Substitutions in an antibody Fv against a Methylobacteriaceae SET domain methyltransferase

The binder covers a surface of helices, strands and loops, rich in arginine and histidine, on a SET domain-containing protein-lysine N-methyltransferase from a Methylobacteriaceae bacterium. All structures and outcomes here are computed predictions, not experimental measurements.

Target sequence: MQNSKNRIETDDFRGPVLGRTRVGRVANKGRGLIAAERIVAGEVIEQNLCLVLDLEEGRAIAATRLRHYVYLWEEAAAGDMLALAMGNLSFCNHSSRPNAKIELDKDRALVGLRAAQNIEAGAEVTIDYDYPLEFTVHE

Starting Fv: VH: EVQLQQSGPELEKPGASVKISCMASGYTLSKIVFNWVKQSNGKSLEWIGNIARLLGVARYNQKFKDKATLTVDKSSSTAYMQLKSLTSEDSAVYYCARLDVESKEYDAMAYWGQGTSVTVSS VL: DIVMTQSPATLSVTPGDRVSLSCRASQSDEDNFHWYQQKSHESPRLLIKYKDPVGIPSRFSGSGSGSDFTLSINSVEPEDVGVYYCQNYYGGIVTFGSGTKLEIK

Numbering is sequential along each chain. Initially, heavy CDR-H1 meets target Tyr129 and Asp130, CDR-H2 lies along the helix carrying target Arg59, Ala62 and Ala63, and CDR-H3 reaches target Arg31, Arg67, His68 and His94. The light chain contacts target Arg25, Asn28 and Arg65. Each mutant is built on, and compared with, the best design so far, called the incumbent.

1. Aspartate in place of heavy Ser103, with phenylalanine in place of light Asp52, is predicted to rank level with the incumbent. Heavy Ser103 rests against target Lys29, whereas the aspartate only grazes it. Light Phe52 gives up the contacts with target Ala27 and Asn28, suggesting that these are dispensable or compensated. The starting design stays.

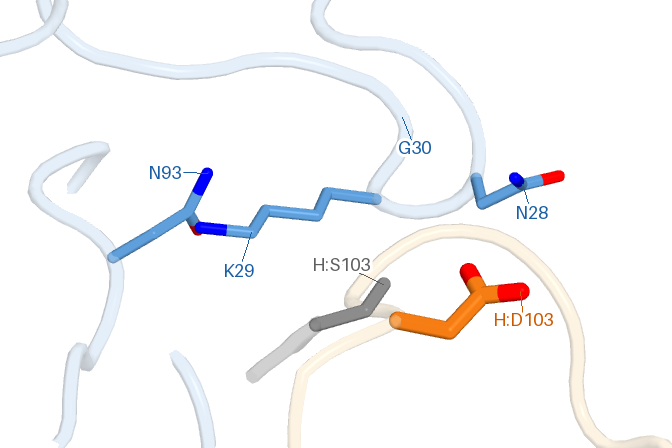
Aspartate in place of heavy Ser103 near target Asn28, Lys29 and Gly30, with the old side chain gray, the new one orange and target residues blue. Here and below, any dashes link polar atoms that lie close in one sampled model; the description keeps to bonds found in a majority of the models.

2. With serine in place of heavy Glu102 and asparagine in place of light Asp29, predicted binding comes out about equal to the incumbent's. Contact between heavy position 102 and target His94 fades, and the light chain loses its salt bridge to target Arg65. Neither acid appears essential here, but neither substitution is kept.

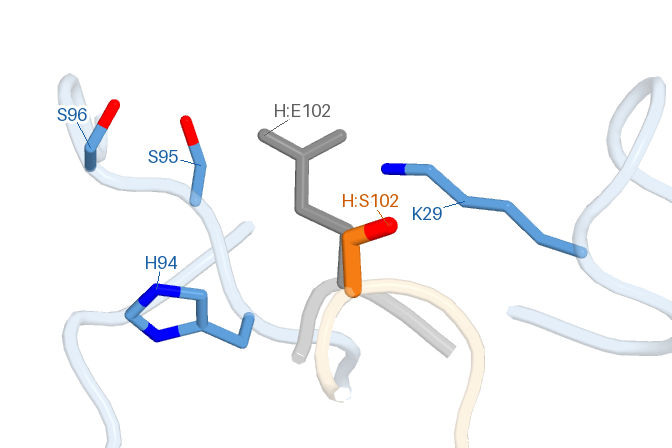
Serine in place of heavy Glu102, with target Lys29, His94, Ser95 and Ser96.

3. The mutant with leucine in place of heavy Asn50, aspartate in place of heavy Ser103 and phenylalanine in place of light Asp52 has a higher predicted affinity than the incumbent. Heavy Asp103 lies against target Lys29, and light Phe52 again has no stable contact. Only heavy Leu50 distinguishes this mutant from the first, so it probably makes the difference. Its contacts do not explain why: the asparagine brushes target Arg67, and the leucine merely brushes target Ala63. All three substitutions are carried forward.

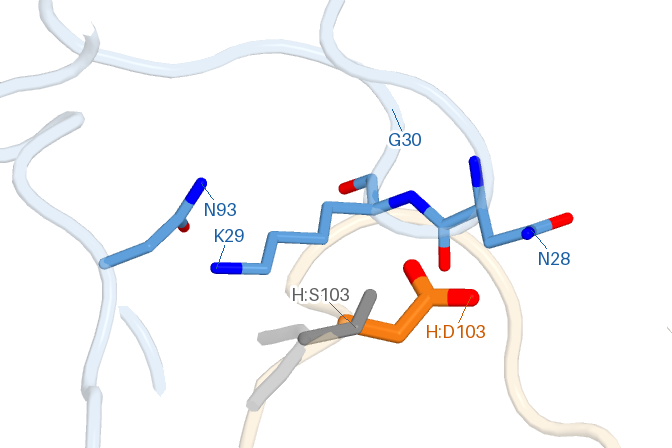
Aspartate in place of heavy Ser103, with target Asn28, Lys29, Gly30 and Asn93.

4. Isoleucine in place of heavy Thr28 and asparagine in place of heavy Ser30 are predicted to be a wash. Either residue at heavy position 28 only skims target Asp130. Heavy Asn30 loses the serine's side-chain hydrogen bond to that aspartate but keeps the backbone bond, which may suffice. The incumbent stands.

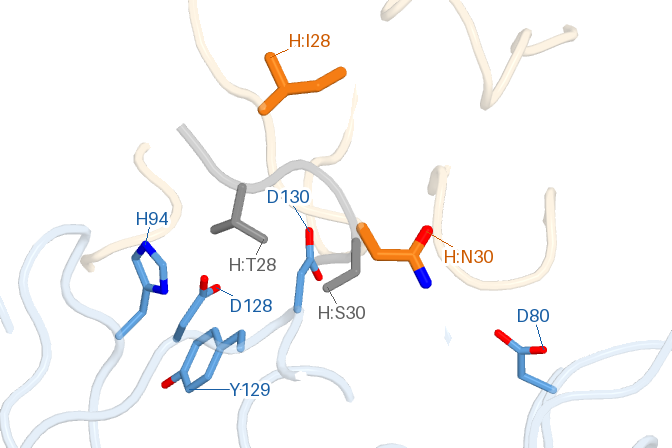
Isoleucine in place of heavy Thr28 and asparagine in place of heavy Ser30, with target His94, Tyr129 and Asp130.

5. Scoring of glutamate in place of heavy Ala52 and proline in place of heavy Leu55 puts the modelled mutant far below the incumbent. Heavy Glu52 trades contact with target Ala63 for a salt bridge to target Arg67. Heavy Leu55 fills a patch formed by target Gly58, Arg59, Ala62, Gly79 and Asp80, which proline scarcely reaches, and heavy Ser30 also lets go of target Asp130. The new charge pair apparently cannot offset these losses, and the mutant is dropped.

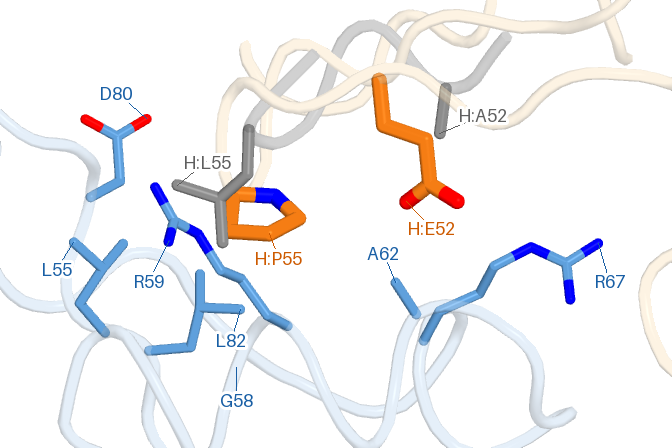
Glutamate in place of heavy Ala52 and proline in place of heavy Leu55, with target Arg59, Ala62, Arg67 and Asp80.

6. With serine in place of heavy Gly56 and glutamate in place of heavy Asp107, predicted binding is stronger than the incumbent's. Heavy position 56 has no lasting target contact before or after. In the incumbent, heavy Asp107 only grazes target Arg65 and Arg67; glutamate lies against Arg65, forms a salt bridge with Arg67 and hydrogen-bonds to target His68. Its extra methylene plausibly brings the charge within reach of this basic patch, although the substitution is not tested alone. Both are carried forward.

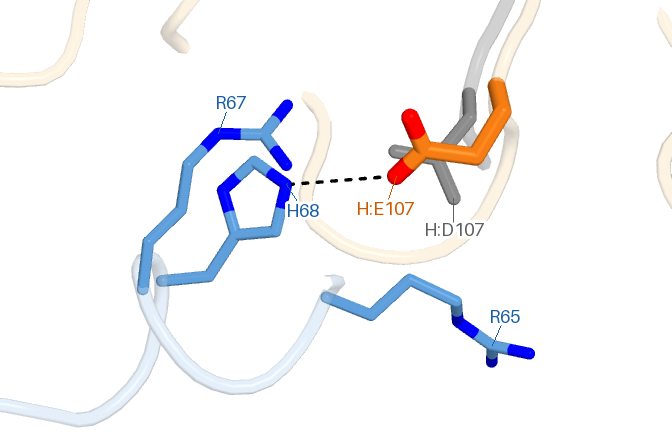
Glutamate in place of heavy Asp107, with target Arg65, Arg67 and His68.

7. The mutant with isoleucine in place of heavy Leu54 and proline in place of heavy Leu55 has a lower predicted affinity than the incumbent. Heavy position 54 shifts from target Ala62 and Leu82 to Asp80, a poorer partner for a hydrocarbon. The proline retains only target Arg59 and Ala62 from the leucine's broad patch. Reduced nonpolar coverage is a likely cause, and both leucines stay.

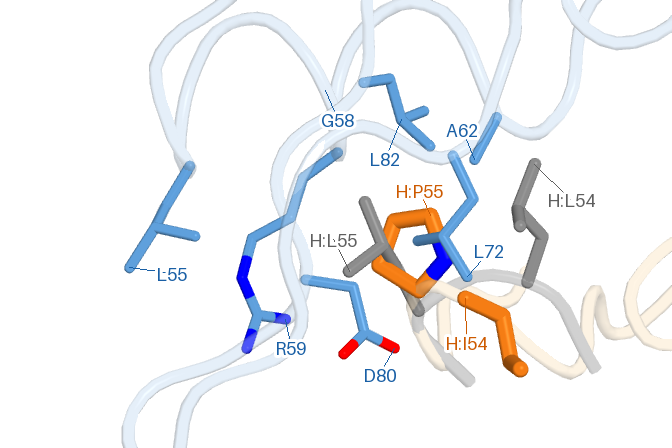
Isoleucine in place of heavy Leu54 and proline in place of heavy Leu55, with target Arg59, Ala62, Asp80 and Leu82.

8. Alanine in place of heavy Leu29, with glycine in place of both heavy Leu54 and heavy Tyr106, is predicted to be a large impairment. The first truncation removes packing against target His94 and Asp130, and the second against target Ala62 and Leu82. The tyrosine only brushes target Arg25, and its replacement only brushes target His68. Lost packing and more flexible loops may both contribute. None is kept.

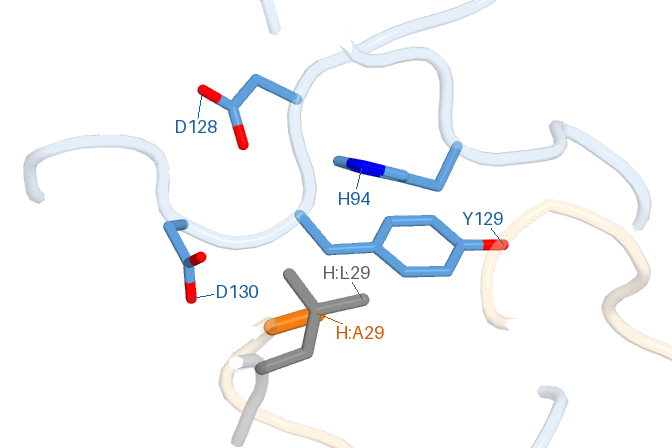
Alanine in place of heavy Leu29, with target His94, Asp128, Tyr129 and Asp130.

9. Scoring of aspartate in place of heavy Lys31 and threonine in place of heavy Glu105 places the modelled mutant below the incumbent. The lysine donates hydrogen bonds to the backbone of target Arg67 and Val70 and leans on target Tyr129; the short, acidic aspartate does neither. The threonine exchanges salt bridges with target Arg25 and Arg31 for hydrogen bonds to the target backbone at Lys29 and Arg31. Either change could be responsible, and both are discarded.

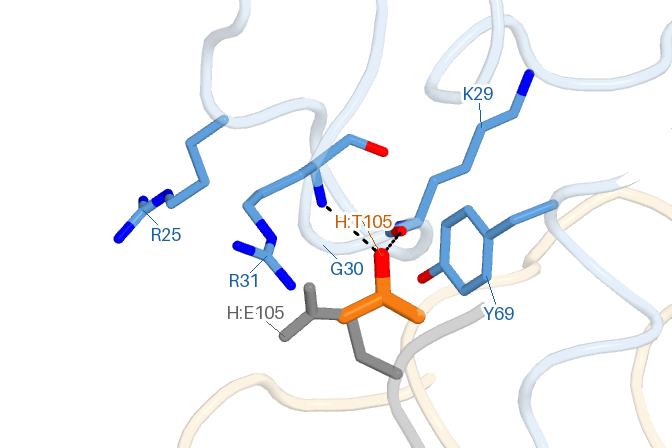
Threonine in place of heavy Glu105, with target Arg25, Lys29, Gly30 and Arg31.

10. With tyrosine in place of heavy Leu55, serine in place of heavy Asp103 and tyrosine in place of heavy Lys104, predicted binding is about equal to the incumbent's. Heavy Tyr55 covers the leucine's patch, adds target Leu82 and hydrogen-bonds to the backbone of target Asp80. Heavy Ser103 sits closer against target Lys29. Heavy Tyr104 lies against target His68 and Tyr129 but forfeits the lysine's hydrogen bonds to them and to target Ser90 and Cys92. Gains and losses may cancel; the incumbent remains.

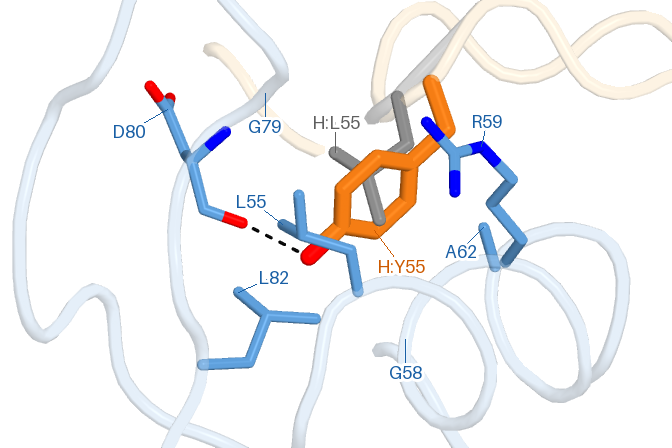
Tyrosine in place of heavy Leu55, with target Gly58, Arg59, Ala62, Asp80 and Leu82.

11. The mutant with glycine in place of heavy Val33, phenylalanine in place of heavy Leu55 and aspartate in place of heavy Glu105 has a far lower predicted affinity than the incumbent. The glycine loses the valine's contact with target Arg67. Unlike tyrosine, the phenylalanine leaves target Gly58, Arg59 and Asp80, turning toward target Arg67, Val70 and Leu82. The aspartate keeps the salt bridge to target Arg31 but not to Arg25. The cost cannot be assigned to one substitution, and none is retained.

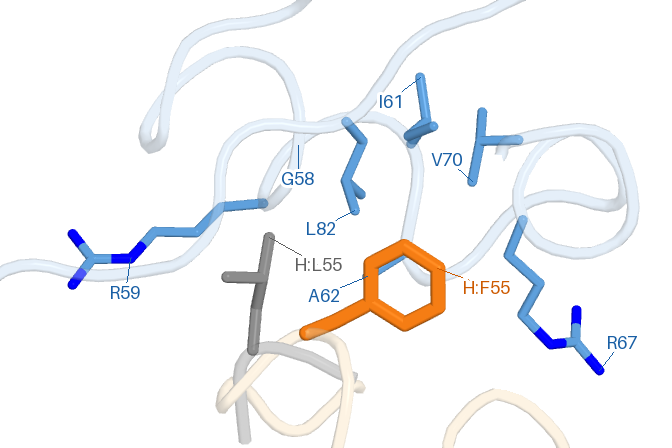
Phenylalanine in place of heavy Leu55, with target Ala62, Arg67, Val70 and Leu82.

12. Phenylalanine in place of heavy Ala52 and tyrosine in place of light Asp31 are predicted to be an improvement. The alanine touches target Ala63, whereas the ring spans target Ala62 and Arg67, and heavy Leu50 now meets that arginine too. An aromatic face suits both a methyl group and an arginine side chain, which may explain the gain. Light position 31 makes no stable target contact either way, though an indirect contribution is possible. Both are carried forward.

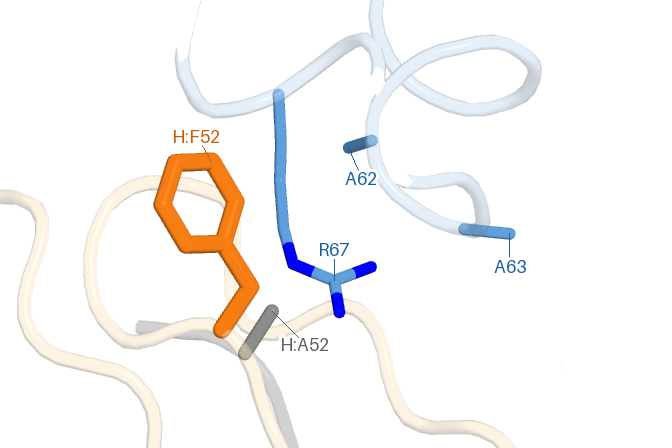
Phenylalanine in place of heavy Ala52, with target Ala62, Ala63 and Arg67.

13. Scoring of glutamate in place of heavy Asp100 and isoleucine in place of light Lys51 puts the modelled mutant below the incumbent. Neither position holds a target contact before or after. Neighbouring heavy Val101 and Glu102, however, lose contacts along target His94 to Ser96, hinting at an altered CDR-H3 shape. The incumbent stands.

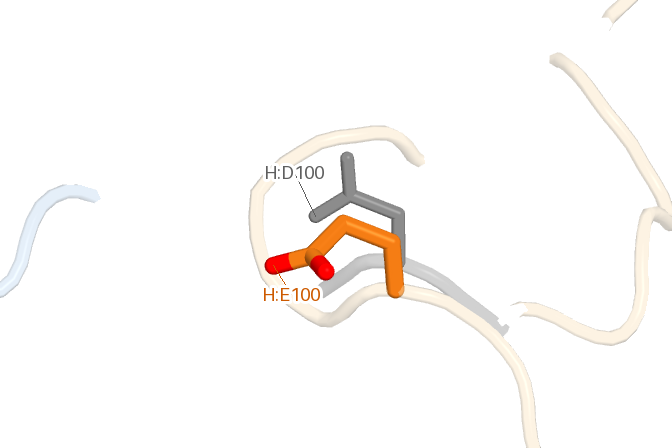
Glutamate in place of heavy Asp100, with no target residue close enough to be drawn.

14. With arginine in place of heavy Glu102 and asparagine in place of heavy Asp103, predicted binding is far weaker than the incumbent's. The glutamate lies along target His94 and Ser95 and hydrogen-bonds to target Lys29 and Ser96; arginine makes only glancing contact. The asparagine preserves the aspartate's contacts with target Lys29 and Gly30. Since serine is tolerated at each position in earlier mutants, added bulk and positive charge near target Lys29 are the likelier problem. Neither is kept.

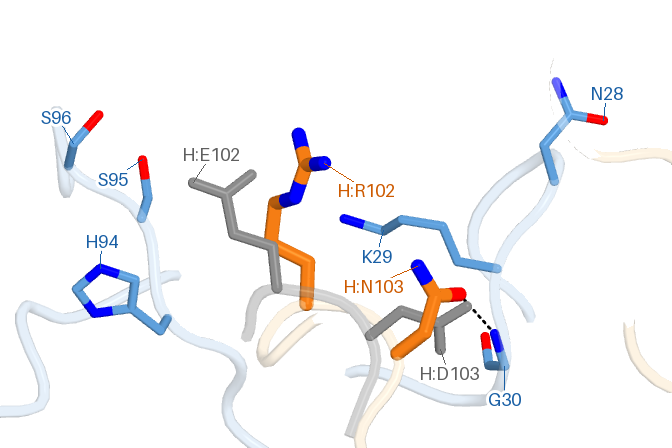
Arginine in place of heavy Glu102 and asparagine in place of heavy Asp103, with target Lys29, Gly30, His94 and Ser96.

The best design overall is mutant 12, predicted to rank far above the start, with a confidently modelled interface. It carries heavy Leu50, Phe52, Ser56, Asp103 and Glu107, and light Tyr31 and Phe52.

Final Fv: VH: EVQLQQSGPELEKPGASVKISCMASGYTLSKIVFNWVKQSNGKSLEWIGLIFRLLSVARYNQKFKDKATLTVDKSSSTAYMQLKSLTSEDSAVYYCARLDVEDKEYEAMAYWGQGTSVTVSS VL: DIVMTQSPATLSVTPGDRVSLSCRASQSDEYNFHWYQQKSHESPRLLIKYKFPVGIPSRFSGSGSGSDFTLSINSVEPEDVGVYYCQNYYGGIVTFGSGTKLEIK

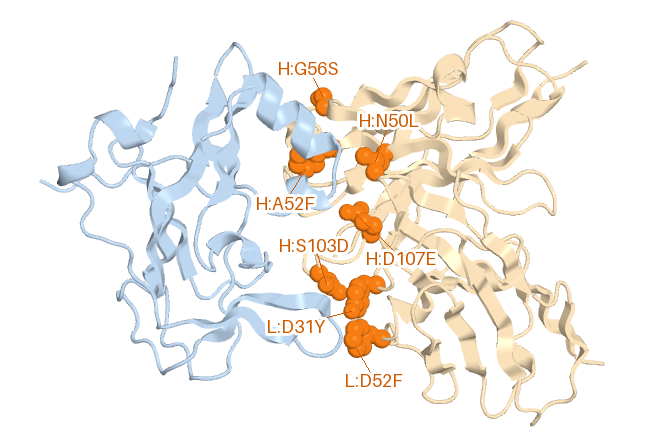
The final complex, with the target pale blue, the binder pale orange and side chains that differ from the start as orange spheres.

The predictions favor an interface carried mainly by the heavy chain, though all the evidence comes from combined substitutions. Around target Ala62 and Arg67, they favor nonpolar bulk: leucine at heavy 50, phenylalanine at heavy 52, and leucine, or perhaps tyrosine, at heavy 55. In CDR-H3 they favor long acids, with heavy Glu105 facing target Arg31 and heavy Glu107 facing target Arg67 and His68. Heavy Leu29 and Lys31 hold the region around target Tyr129. Heavy Lys104 is extensively hydrogen-bonded, yet may be replaceable.

The predictions disfavor mutants that put proline at heavy 55, truncate hydrophobic interface residues, shorten heavy Glu105, reverse the charge at heavy 31, or bring arginine near target Lys29. Even positions without target contact cannot be assumed free to vary.